# Recognition of a UPF0102 protein by a helical minibinder

The target is the UPF0102 protein AVDCRST_MAG42-482, from Verrucomicrobiota.

Target sequence: MDHRAEYAQPAVRRLISGLGSSTASLFAALRTRFSQARAEHLERGFAGETIACQHLRRAGYKVLYRNFRGRTGGELDIVCRDGDTLVFVEVKTRSSEDFGRPFEAVRPDQQRRISRGALAWLRMLDNPDILFRFDIVEVVMRDGRKPRVEVIRNAFQLSAPYVY

Its binding site has two main parts. One combines strand residues, including Leu64, Tyr65, Arg66 and Arg81, with a hydrophobic patch around Trp121, Met124, Leu125 and Ile130. The other is a largely helical stretch near the N-terminus, including Ala11, Val12, Leu15 and Ile16. The binder has 86 residues and three helices, the first of which spans both parts.

Starting binder sequence: MSSIDRVERRAQRYYDRRVSRAKRAAARYVRRAYRTGDPEERRRLLSQAIDAAAPEISEMERSGVNSGALEELKEVYRELLEERDA

In silico complex, binder last:
Amino acid sequence: MDHRAEYAQPAVRRLISGLGSSTASLFAALRTRFSQARAEHLERGFAGETIACQHLRRAGYKVLYRNFRGRTGGELDIVCRDGDTLVFVEVKTRSSEDFGRPFEAVRPDQQRRISRGALAWLRMLDNPDILFRFDIVEVVMRDGRKPRVEVIRNAFQLSAPYVY
Amino acid sequence: MSSIDRVERRAQRYYDRRVSRAKRAAARYVRRAYRTGDPEERRRLLSQAIDAAAPEISEMERSGVNSGALEELKEVYRELLEERDA
């Protein structure tokens, strides 16, 4: 028998001694910390959404939730508060700055998916009586330069036929 | 308390639940790792524990969401890395 458990560091010892009766199980399939794949994974995961979160925090938003997936569909990138208003944020990342190109609006199908996500998230919180809006954050990645970030406030409304 | 303050607190509880789920998954692998007499199986199980914990740590650090449960998971994660590499 390997007795290395008695030499385990304090947090691991607490983990294995305090959780003997737990029956819940959740498995993650992703490899992370020890390889170039972990470093590359973190970089890809940090792209537009990480930059967006940092920008929103500097602008006075507080991030409340990220990467929500509804059981029946719907997805949310970032959920924030802006003062007393709840804000659902969609992040759009572009790999280059294009002079003269217009902002790309979120397509109706995507607006419906985000609307479903917002309603599912609110339902998870027992449908609070609260004002909310939808913002878009556009992140333009620029080689060797600071990314450019634009926040489009109140970019669309809860899509029909949804009501809250 | 305002409606948005209640929403914020409820959202924090759901984040804590996500972290607790990851901790429980990691704990199952760790307990098996310390029961086996096979060094290769132990390393494999510790790697699985690390894989269960790491995604939640990465997501929450990037989002700026903080909690006591997250700090506990980060400590476990660091210790698991050291144990596997020893």
């Amino acid at each position: 028998m390997d007795h290395r458990a008695e030499y385990a560091q304090p947090a691991v010892r607490r983990l294995i001694s305090g959780l003997g009766s737990s029956t819940a199980s959740l498995f993650a399939a992703l490899r992370t910390r020890f390889s170039q794949a972990r470093a590359e994974h973190l970089e890809r995961g940090f792209a537009g959404e990480t930059i967006a979160c940092q920008h929103l925090r500097r602008a006075g938003y507080k991030v409340l939730y990220r990467n929500f997936r509804g059981r029946t569909g719907g997805e949310l990138d970032i959920v924030c508060r802006d003062g007393d208003t709840l804000v659902f944020v969609e992040v759009k990342t572009r790999s280059s700055e294009d002079f003269g190109r217009p902002f790309e609006a979120v397509r109706p199908d995507q607006q419906r998916r985000i609307s479903r996500g917002a309603l599912a998230w609110l339902r998870m919180l027992d449908n609070p009586d609260i004002l909310f809006r939808f913002d878009i954050v556009e992140v333009v990645m620029r080689d060797g330069r600071k990314p450019r970030v634009e926040v489009i406030r109140n970019a669309f409304q809860l899509s029909a036929p949804y009501v809250y | 308390m305002s409606s948005i303050d209640r929403v914020e607190r409820r959202a924090q509880r759901y984040y804590d639940r996500r972290v607790s789920r990851a901790k429980r998954a990691a704990a199952r692998y760790v307990r098996r790792a310390y029961r086996t007499g096979d060094p290769e199986e132990r390393r494999r199980l510790l790697s699985q524990a690390i894989d269960a914990a790491a995604p939640e740590i990465s997501e929450m650090e990037r989002s700026g969401v903080n909690s006591g449960a997250l700090e506990e998971l980060k400590e476990v994660y660091r210790e698991l890395l050291e144990e596997r590499d020893a």

All structures and changes in binding described here come from computation, and none has been measured in the laboratory. Each variant is made from, and compared with, the best design so far, called the template.

## 1. Position 4

I4V leaves predicted binding essentially unchanged, and the template stays. In helix 1, the binder's Ile4 rests against the target's Arg81, Asp84, Leu86 and Ile130. Valine, one carbon smaller, exchanges Leu86 for Thr85 and keeps the rest. The binder resettles, trading some hydrogen bonds for others, so either branched side chain appears to suit this spot.

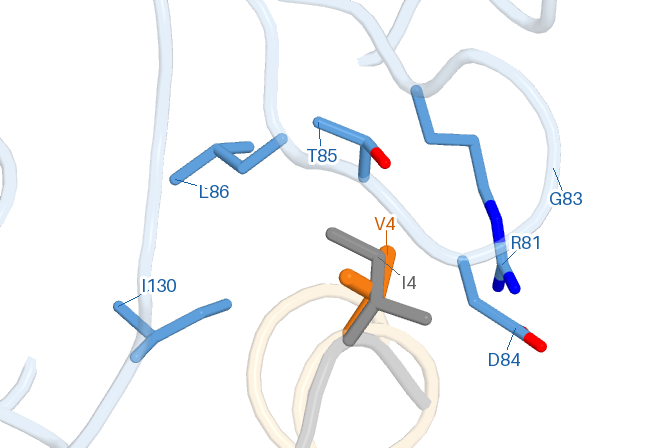
I4V beside target Arg81, Asp84, Thr85, Leu86 and Ile130, with the old side chain gray, the new one orange and target residues blue. Throughout, dashed lines are the polar contacts of just the one model drawn; the text counts only contacts that most of the models share.

## 2. Position 79

With E79R, predicted binding is about the same, and the edit is dropped. Glu79, in binder helix 3, lies along target residues Gln9 to Val12 and hydrogen-bonds to the backbone of Ala11 and Val12. Arginine only grazes target Leu15, and other hydrophobic contacts lapse as the binder moves. The contacts do not explain why this costs so little.

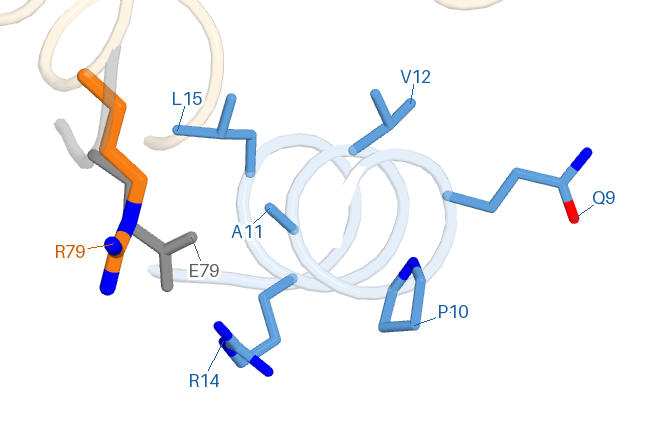
E79R with target Gln9, Pro10, Ala11, Val12 and Leu15.

## 3. Positions 24, 37 and 63

R24V, G37N and S63A together give a poorer predicted binder, which is set aside. In the template, Arg24 has no lasting target contact and the loop residue Gly37 only brushes target Met1. Ser63, in helix 2, meets target Arg66 and has a backbone hydrogen bond with target Arg57. The variant cannot be placed reliably, and no single edit can be blamed.

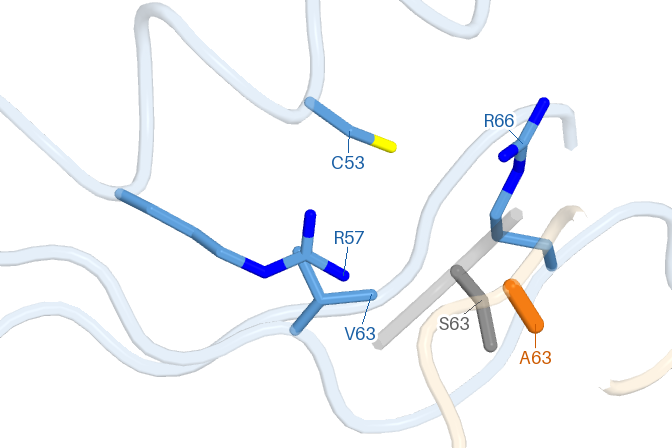
S63A with target Cys53, Arg57, Val63 and Arg66.

## 4. Position 83

E83D makes no appreciable difference to predicted binding and is not kept. Glu83 of binder helix 3 has no steady partner, and the shorter aspartate only skims target Gln9. Binder Val30 loses touch with target Ile16, but shortening this peripheral acid seems harmless.

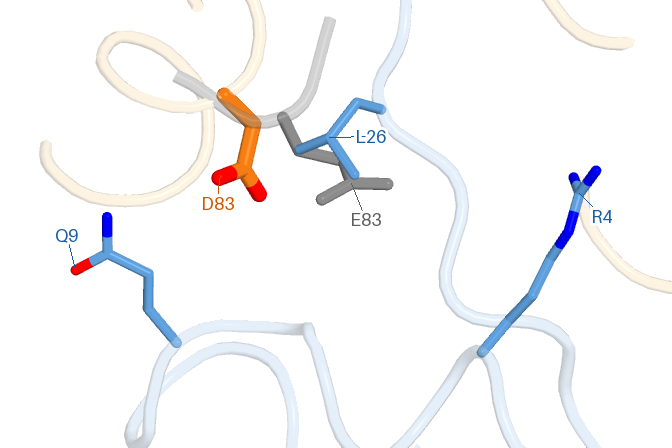
E83D with target Arg4, Gln9 and Leu26.

## 5. Positions 14, 15 and 81

Under Y14F, Y15F and L81R, the modelled interface deteriorates, so the template stands. The binder's Tyr14 and Tyr15 hydrogen-bond to the backbone of target Met124 and Arg66, respectively, and Tyr15 also covers target Leu64 and Tyr65. Binder Leu81 makes no steady contact. Removing the hydroxyls may matter, as may a charge that disturbs helix 3, but the variant's placement is too uncertain to tell.

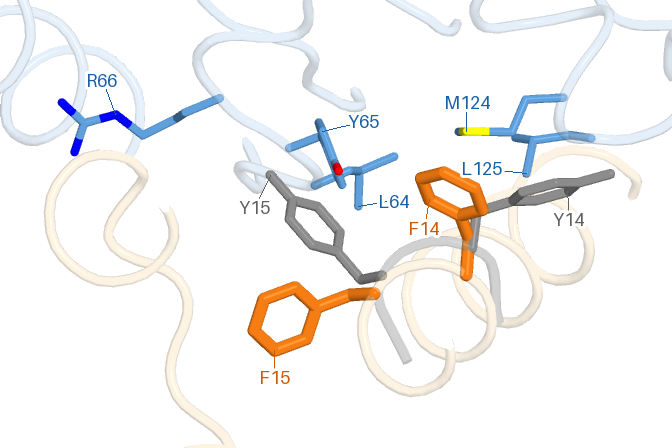
Y14F and Y15F with target Leu64, Tyr65, Arg66, Met124 and Leu125.

## 6. Position 14

Y14F alone leaves predicted binding level and is not adopted. Phenylalanine gives up the hydrogen bond to target Met124, but stays against that residue and also reaches Leu125. The hydroxyl therefore looks dispensable, which points to Y15F, L81R or the combination as the trouble in variant 5.

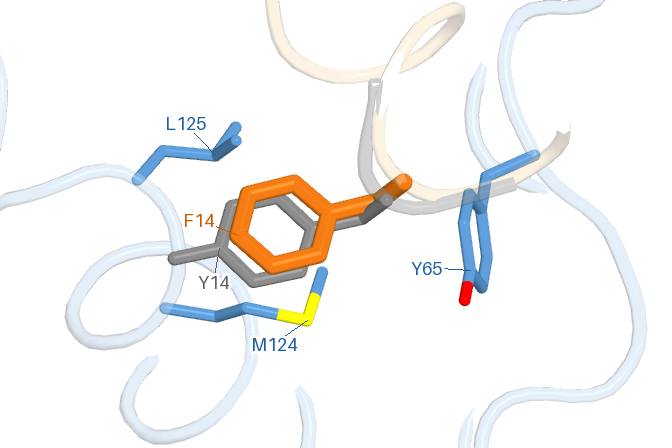
Y14F with target Tyr65, Met124 and Leu125.

## 7. Position 7

V7Y sharply reduces predicted binding and is discarded. The binder's Val7 nestles among target Trp121, Leu125, Pro128 and Ile130. With tyrosine, no dependable arrangement of the complex emerges. A likely reading is that this hydrophobic hollow fits a compact side chain and cannot take a large ring with a polar tip.

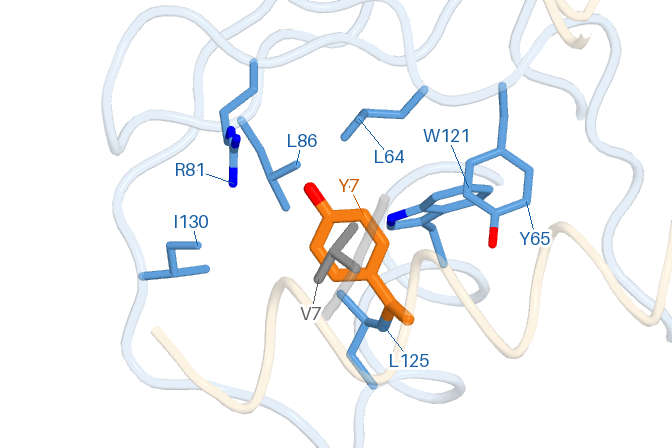
V7Y with target Leu86, Trp121, Leu125 and Ile130.

## 8. Position 28

Predicted binding holds steady with R28Q, and the template is retained. Neither arginine nor glutamine at this helix 1 position engages the target consistently, so the charge appears unimportant. A small repositioning brings binder Arg35 against target Asp2, with no evident benefit.

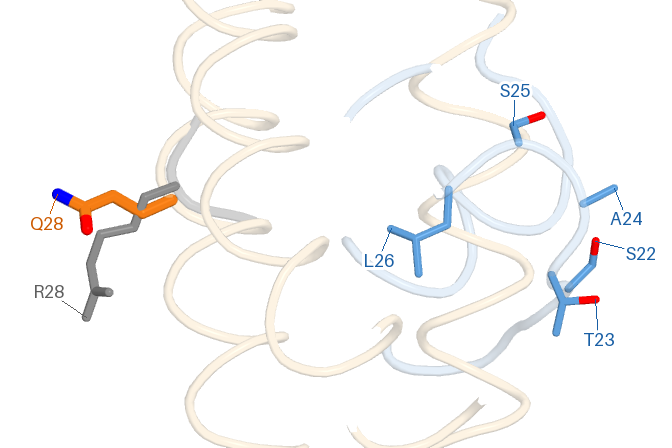
R28Q with target residues Ser22 to Leu26.

## 9. Position 79

E79S is neither a better nor a poorer predicted binder, and is not carried forward. Serine lacks the glutamate's hydrogen bonds to the target backbone and makes only slight contact with target Val12. Binder Tyr34 and Leu80 also lose contacts. With variant 2, this suggests that Glu79 contributes less than its many contacts imply.

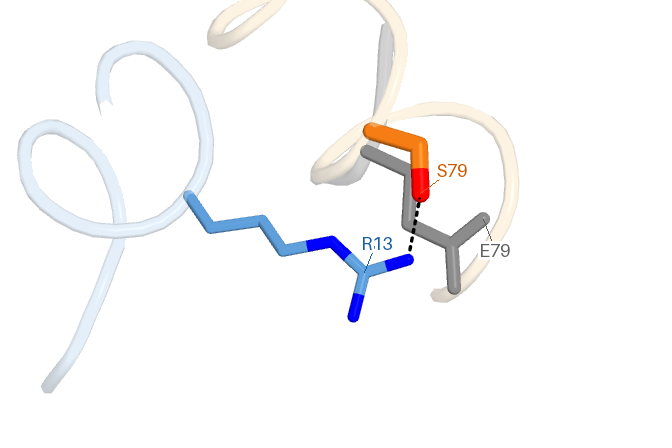
E79S near target Arg13, with the old binder superimposed on the new pose.

## 10. Positions 11, 28 and 84

Combining A11K, R28L and R84F makes a much poorer predicted binder, with no trustworthy placement, and the template stays. The binder's Ala11 sits against target Trp121, whereas its Arg28 and Arg84 have no regular partners. A long, charged lysine at a close hydrophobic contact is the natural suspect, although this variant does not isolate it.

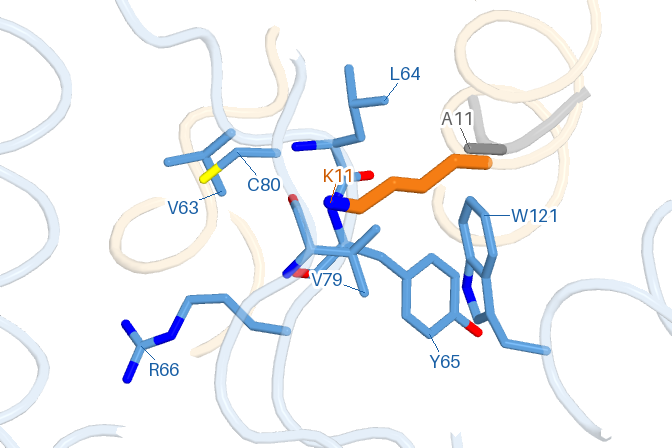
A11K with target Leu64, Tyr65 and Trp121, with the variant superimposed on the template's pose.

## 11. Position 27

A27G has little effect on predicted binding and is left behind. The methyl group of binder Ala27 touches target Leu15, while glycine scarcely reaches it, and binder Tyr34 slips off target Ala8. This small contact seems expendable, perhaps because other binder residues also cover Leu15.

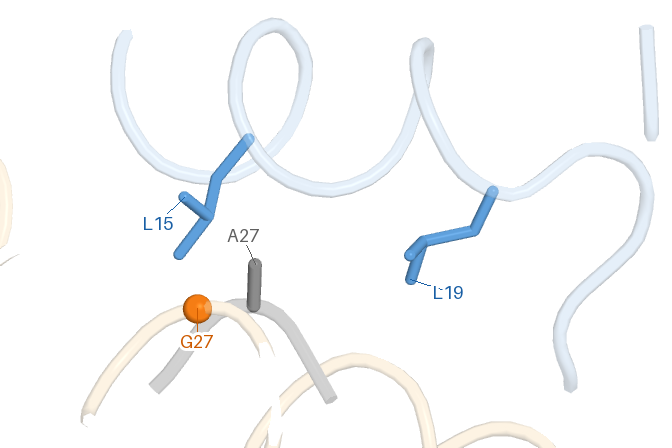
A27G with target Leu15 and Leu19.

## 12. Position 77

After Y77F, predicted binding is much as before, so the edit is not taken up. Tyr77 of binder helix 3 has only a glancing contact with target Arg38. In the adjusted complex, phenylalanine lies against target Leu26 and Leu30. The pairing is chemically sensible, but added hydrophobic contact does not guarantee a gain.

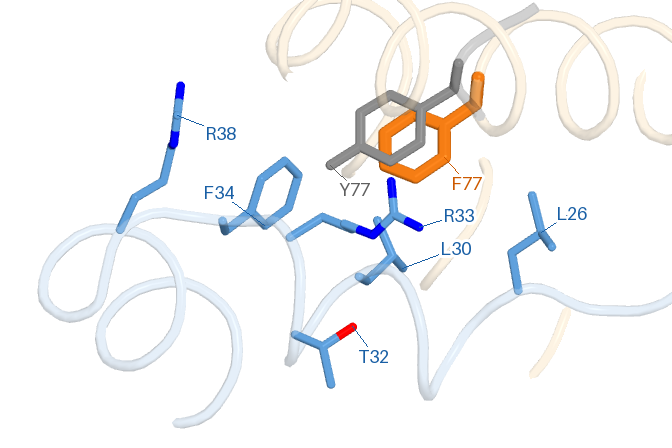
Y77F with target Leu26, Leu30 and Arg38.

## 13. Position 63

With S63G, the modelled interface improves greatly, and this variant becomes the template. The binder's Ser63 leaned on target Arg66 and had a backbone hydrogen bond with target Arg57. Glycine instead pairs with Arg66 backbone to backbone, and binder Arg62 gains a backbone hydrogen bond with target Asn67. Having no side chain plausibly lets the end of helix 2 settle more comfortably against this strand.

Helix 1 adjusts too. Its Ala11 reaches target Leu125 and its Tyr15 hydrogen-bonds to target Trp121, while Ser3, Tyr14 and Arg18 lose their bonds to the target backbone. The same exchanges occur in variant 1 without benefit, so the gain more likely arises around position 63.

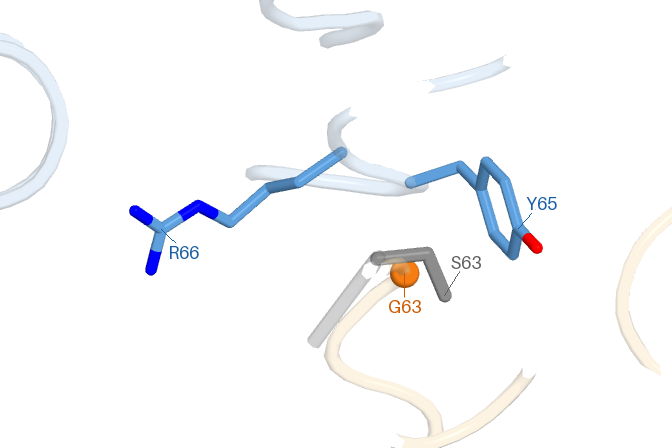
S63G with target Tyr65 and Arg66, with the old binder superimposed on the new pose.

## 14. Position 63

G63E greatly reduces predicted binding, and glycine stays. The template's Gly63 bonds to the backbone of target Arg66, whereas the glutamate variant finds no well-defined position. An acid might seem a good partner for arginine, but the result suggests that room or backbone freedom matters more here than charge.

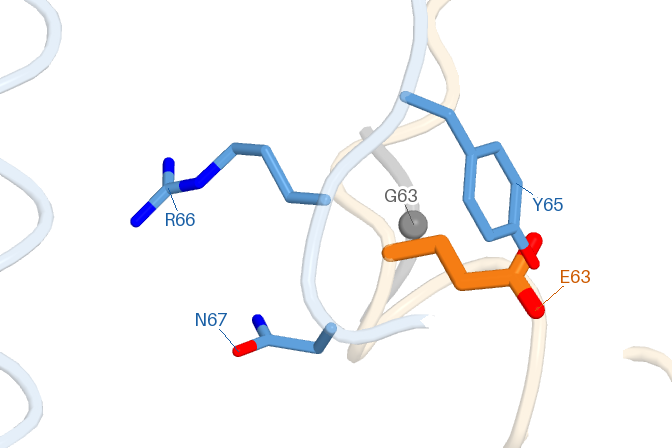
G63E with target Tyr65, Arg66 and Asn67, with the variant superimposed on the template's pose.

## 15. Positions 14, 31 and 62

The variant carrying Y14I, R31I and R62S is a poorer predicted binder and is passed over. Binder Ile14 keeps target Met124 and adds Tyr65 and Leu125. Binder Ile31 loses the arginine's contact and hydrogen bond with target Ile16, and binder Ser62 bonds to target Arg66 in place of Asn67. The bond between binder Tyr15 and target Trp121 also goes. These losses may outweigh the gains, but the edits cannot be separated.

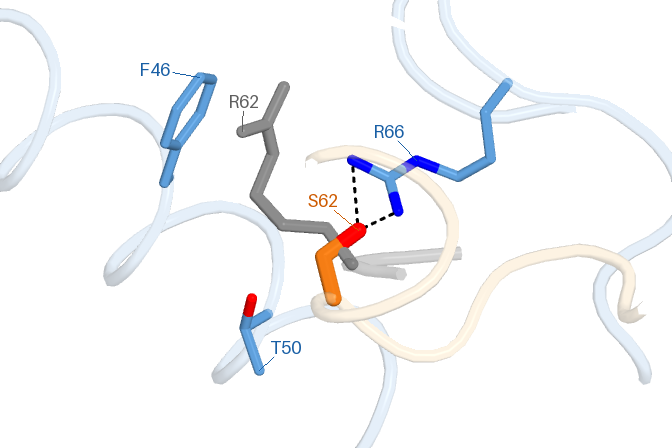
R62S with target Phe46, Thr50 and Arg66, with the old binder superimposed on the new pose.

## 16. Positions 3, 36 and 75

Predicted binding falls with S3T, T36F and E75I, and none is kept. Binder Thr3 sits more fully against target Ile130 than serine did, but binder Phe36 loses a backbone hydrogen bond with target Arg4. In helix 3, Ile75 gives up the glutamate's salt bridge to target Arg14 for faint contacts with target Ala11 and Ala28. The lost polar pairings are a plausible cause, though neither is tested alone.

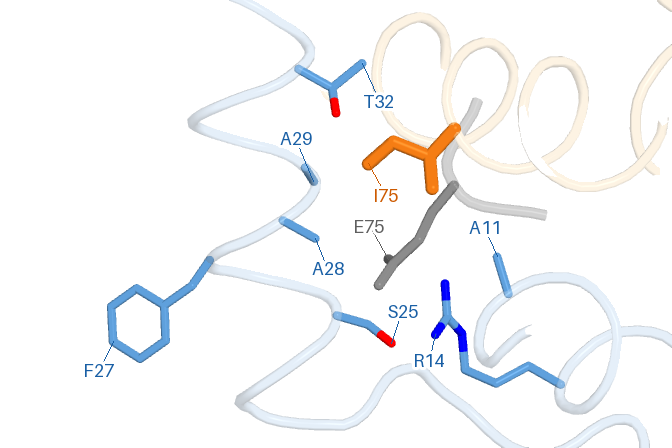
E75I with target Ala11, Arg14 and Ala28.

## 17. Positions 4, 26 and 61

Predicted binding is improved by I4V, A26V and E61T, and all three enter the template. Binder Val4 again trades target Leu86 for Thr85, while binder Ser2 gains a hydrogen bond to target Asp84. Binder Val26 rests against target Leu15, which alanine hardly reached. Neither glutamate nor threonine at position 61 holds a target contact. Better cover of Leu15 is an attractive explanation, since I4V was neutral on the earlier template, but the credit belongs to the set.

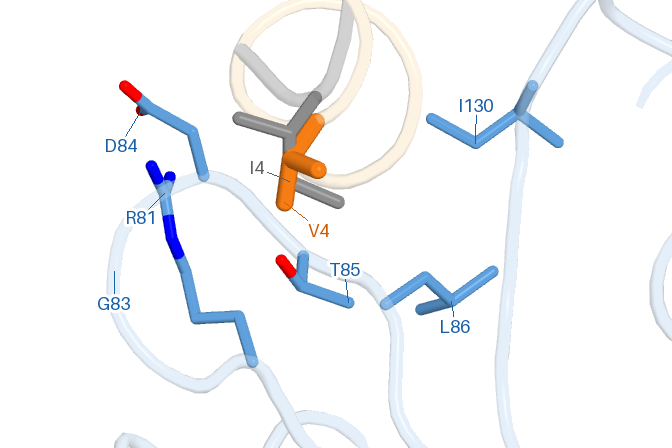
I4V with target Arg81, Asp84, Thr85, Leu86 and Ile130.

## 18. Position 63

On restoring serine with G63S, the modelled interface deteriorates markedly, so the edit is rejected. Binder Ser63 keeps the backbone pairing with target Arg66 and even adds hydrogen bonds to target Tyr65 and the Arg66 backbone. The contacts thus do not explain the loss. Glycine's advantage may lie in an unstrained fit, since the backbone bond alone is evidently not enough.

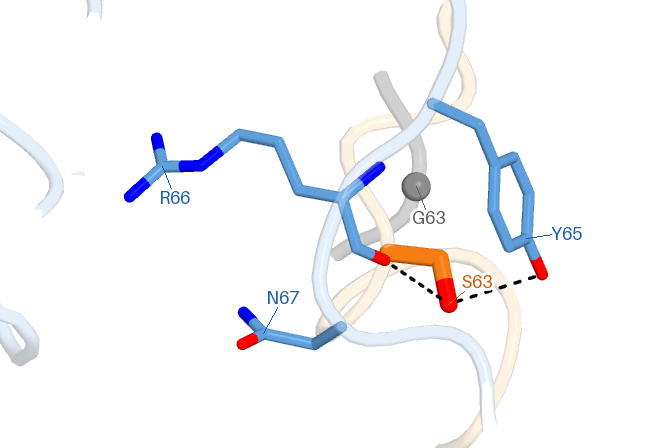
G63S with target Tyr65, Arg66 and Asn67.

## The resulting design

The best design is variant 17, which carries I4V, A26V, E61T and S63G. It is a far better predicted binder than the starting design, and its interface is modelled with confidence.

Final binder sequence: MSSVDRVERRAQRYYDRRVSRAKRAVARYVRRAYRTGDPEERRRLLSQAIDAAAPEISEMTRGGVNSGALEELKEVYRELLEERDA

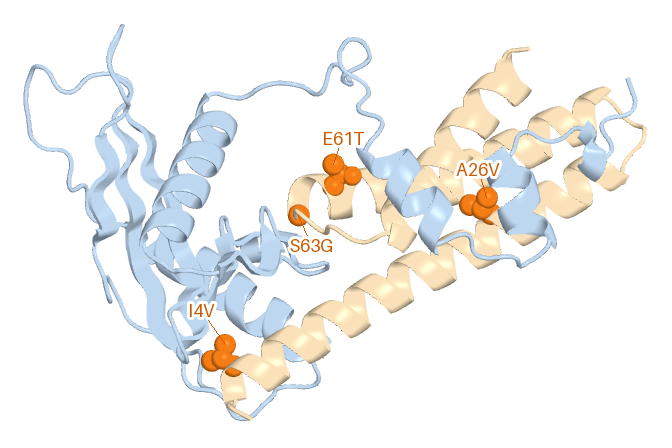
The final complex, with the target pale blue, the binder pale orange and side chains that differ from the start shown as orange spheres.

## What the target wants from a binder

Most clearly, the predictions favor glycine at binder position 63, against the backbone of target Arg66. Serine and glutamate both do much worse there. They also favor a compact hydrophobic residue at position 7, facing target Trp121 and Ile130, and probably a small one at position 11. Position 4 accepts isoleucine or valine, and position 14 tyrosine or phenylalanine. Valine at 26, against target Leu15, belongs to a favorable set of edits.

The modelled interface also uses binder Tyr15 at target Trp121, Arg31 at target Ile16, Arg62 at target Asn67 and Glu75 at target Arg14. These are prudent to keep, although each was changed only alongside other edits. The salt bridges from binder Asp5 and Glu8 to the target's Arg81 and Lys62 region persist but are untested. Positions 27, 28, 77, 79 and 83 tolerate the single edits tried.

The predictions argue against a side chain at 63, against bulk at 7 and, less certainly, against bulk or charge at 11. They also caution against judging a design by how many contacts it makes.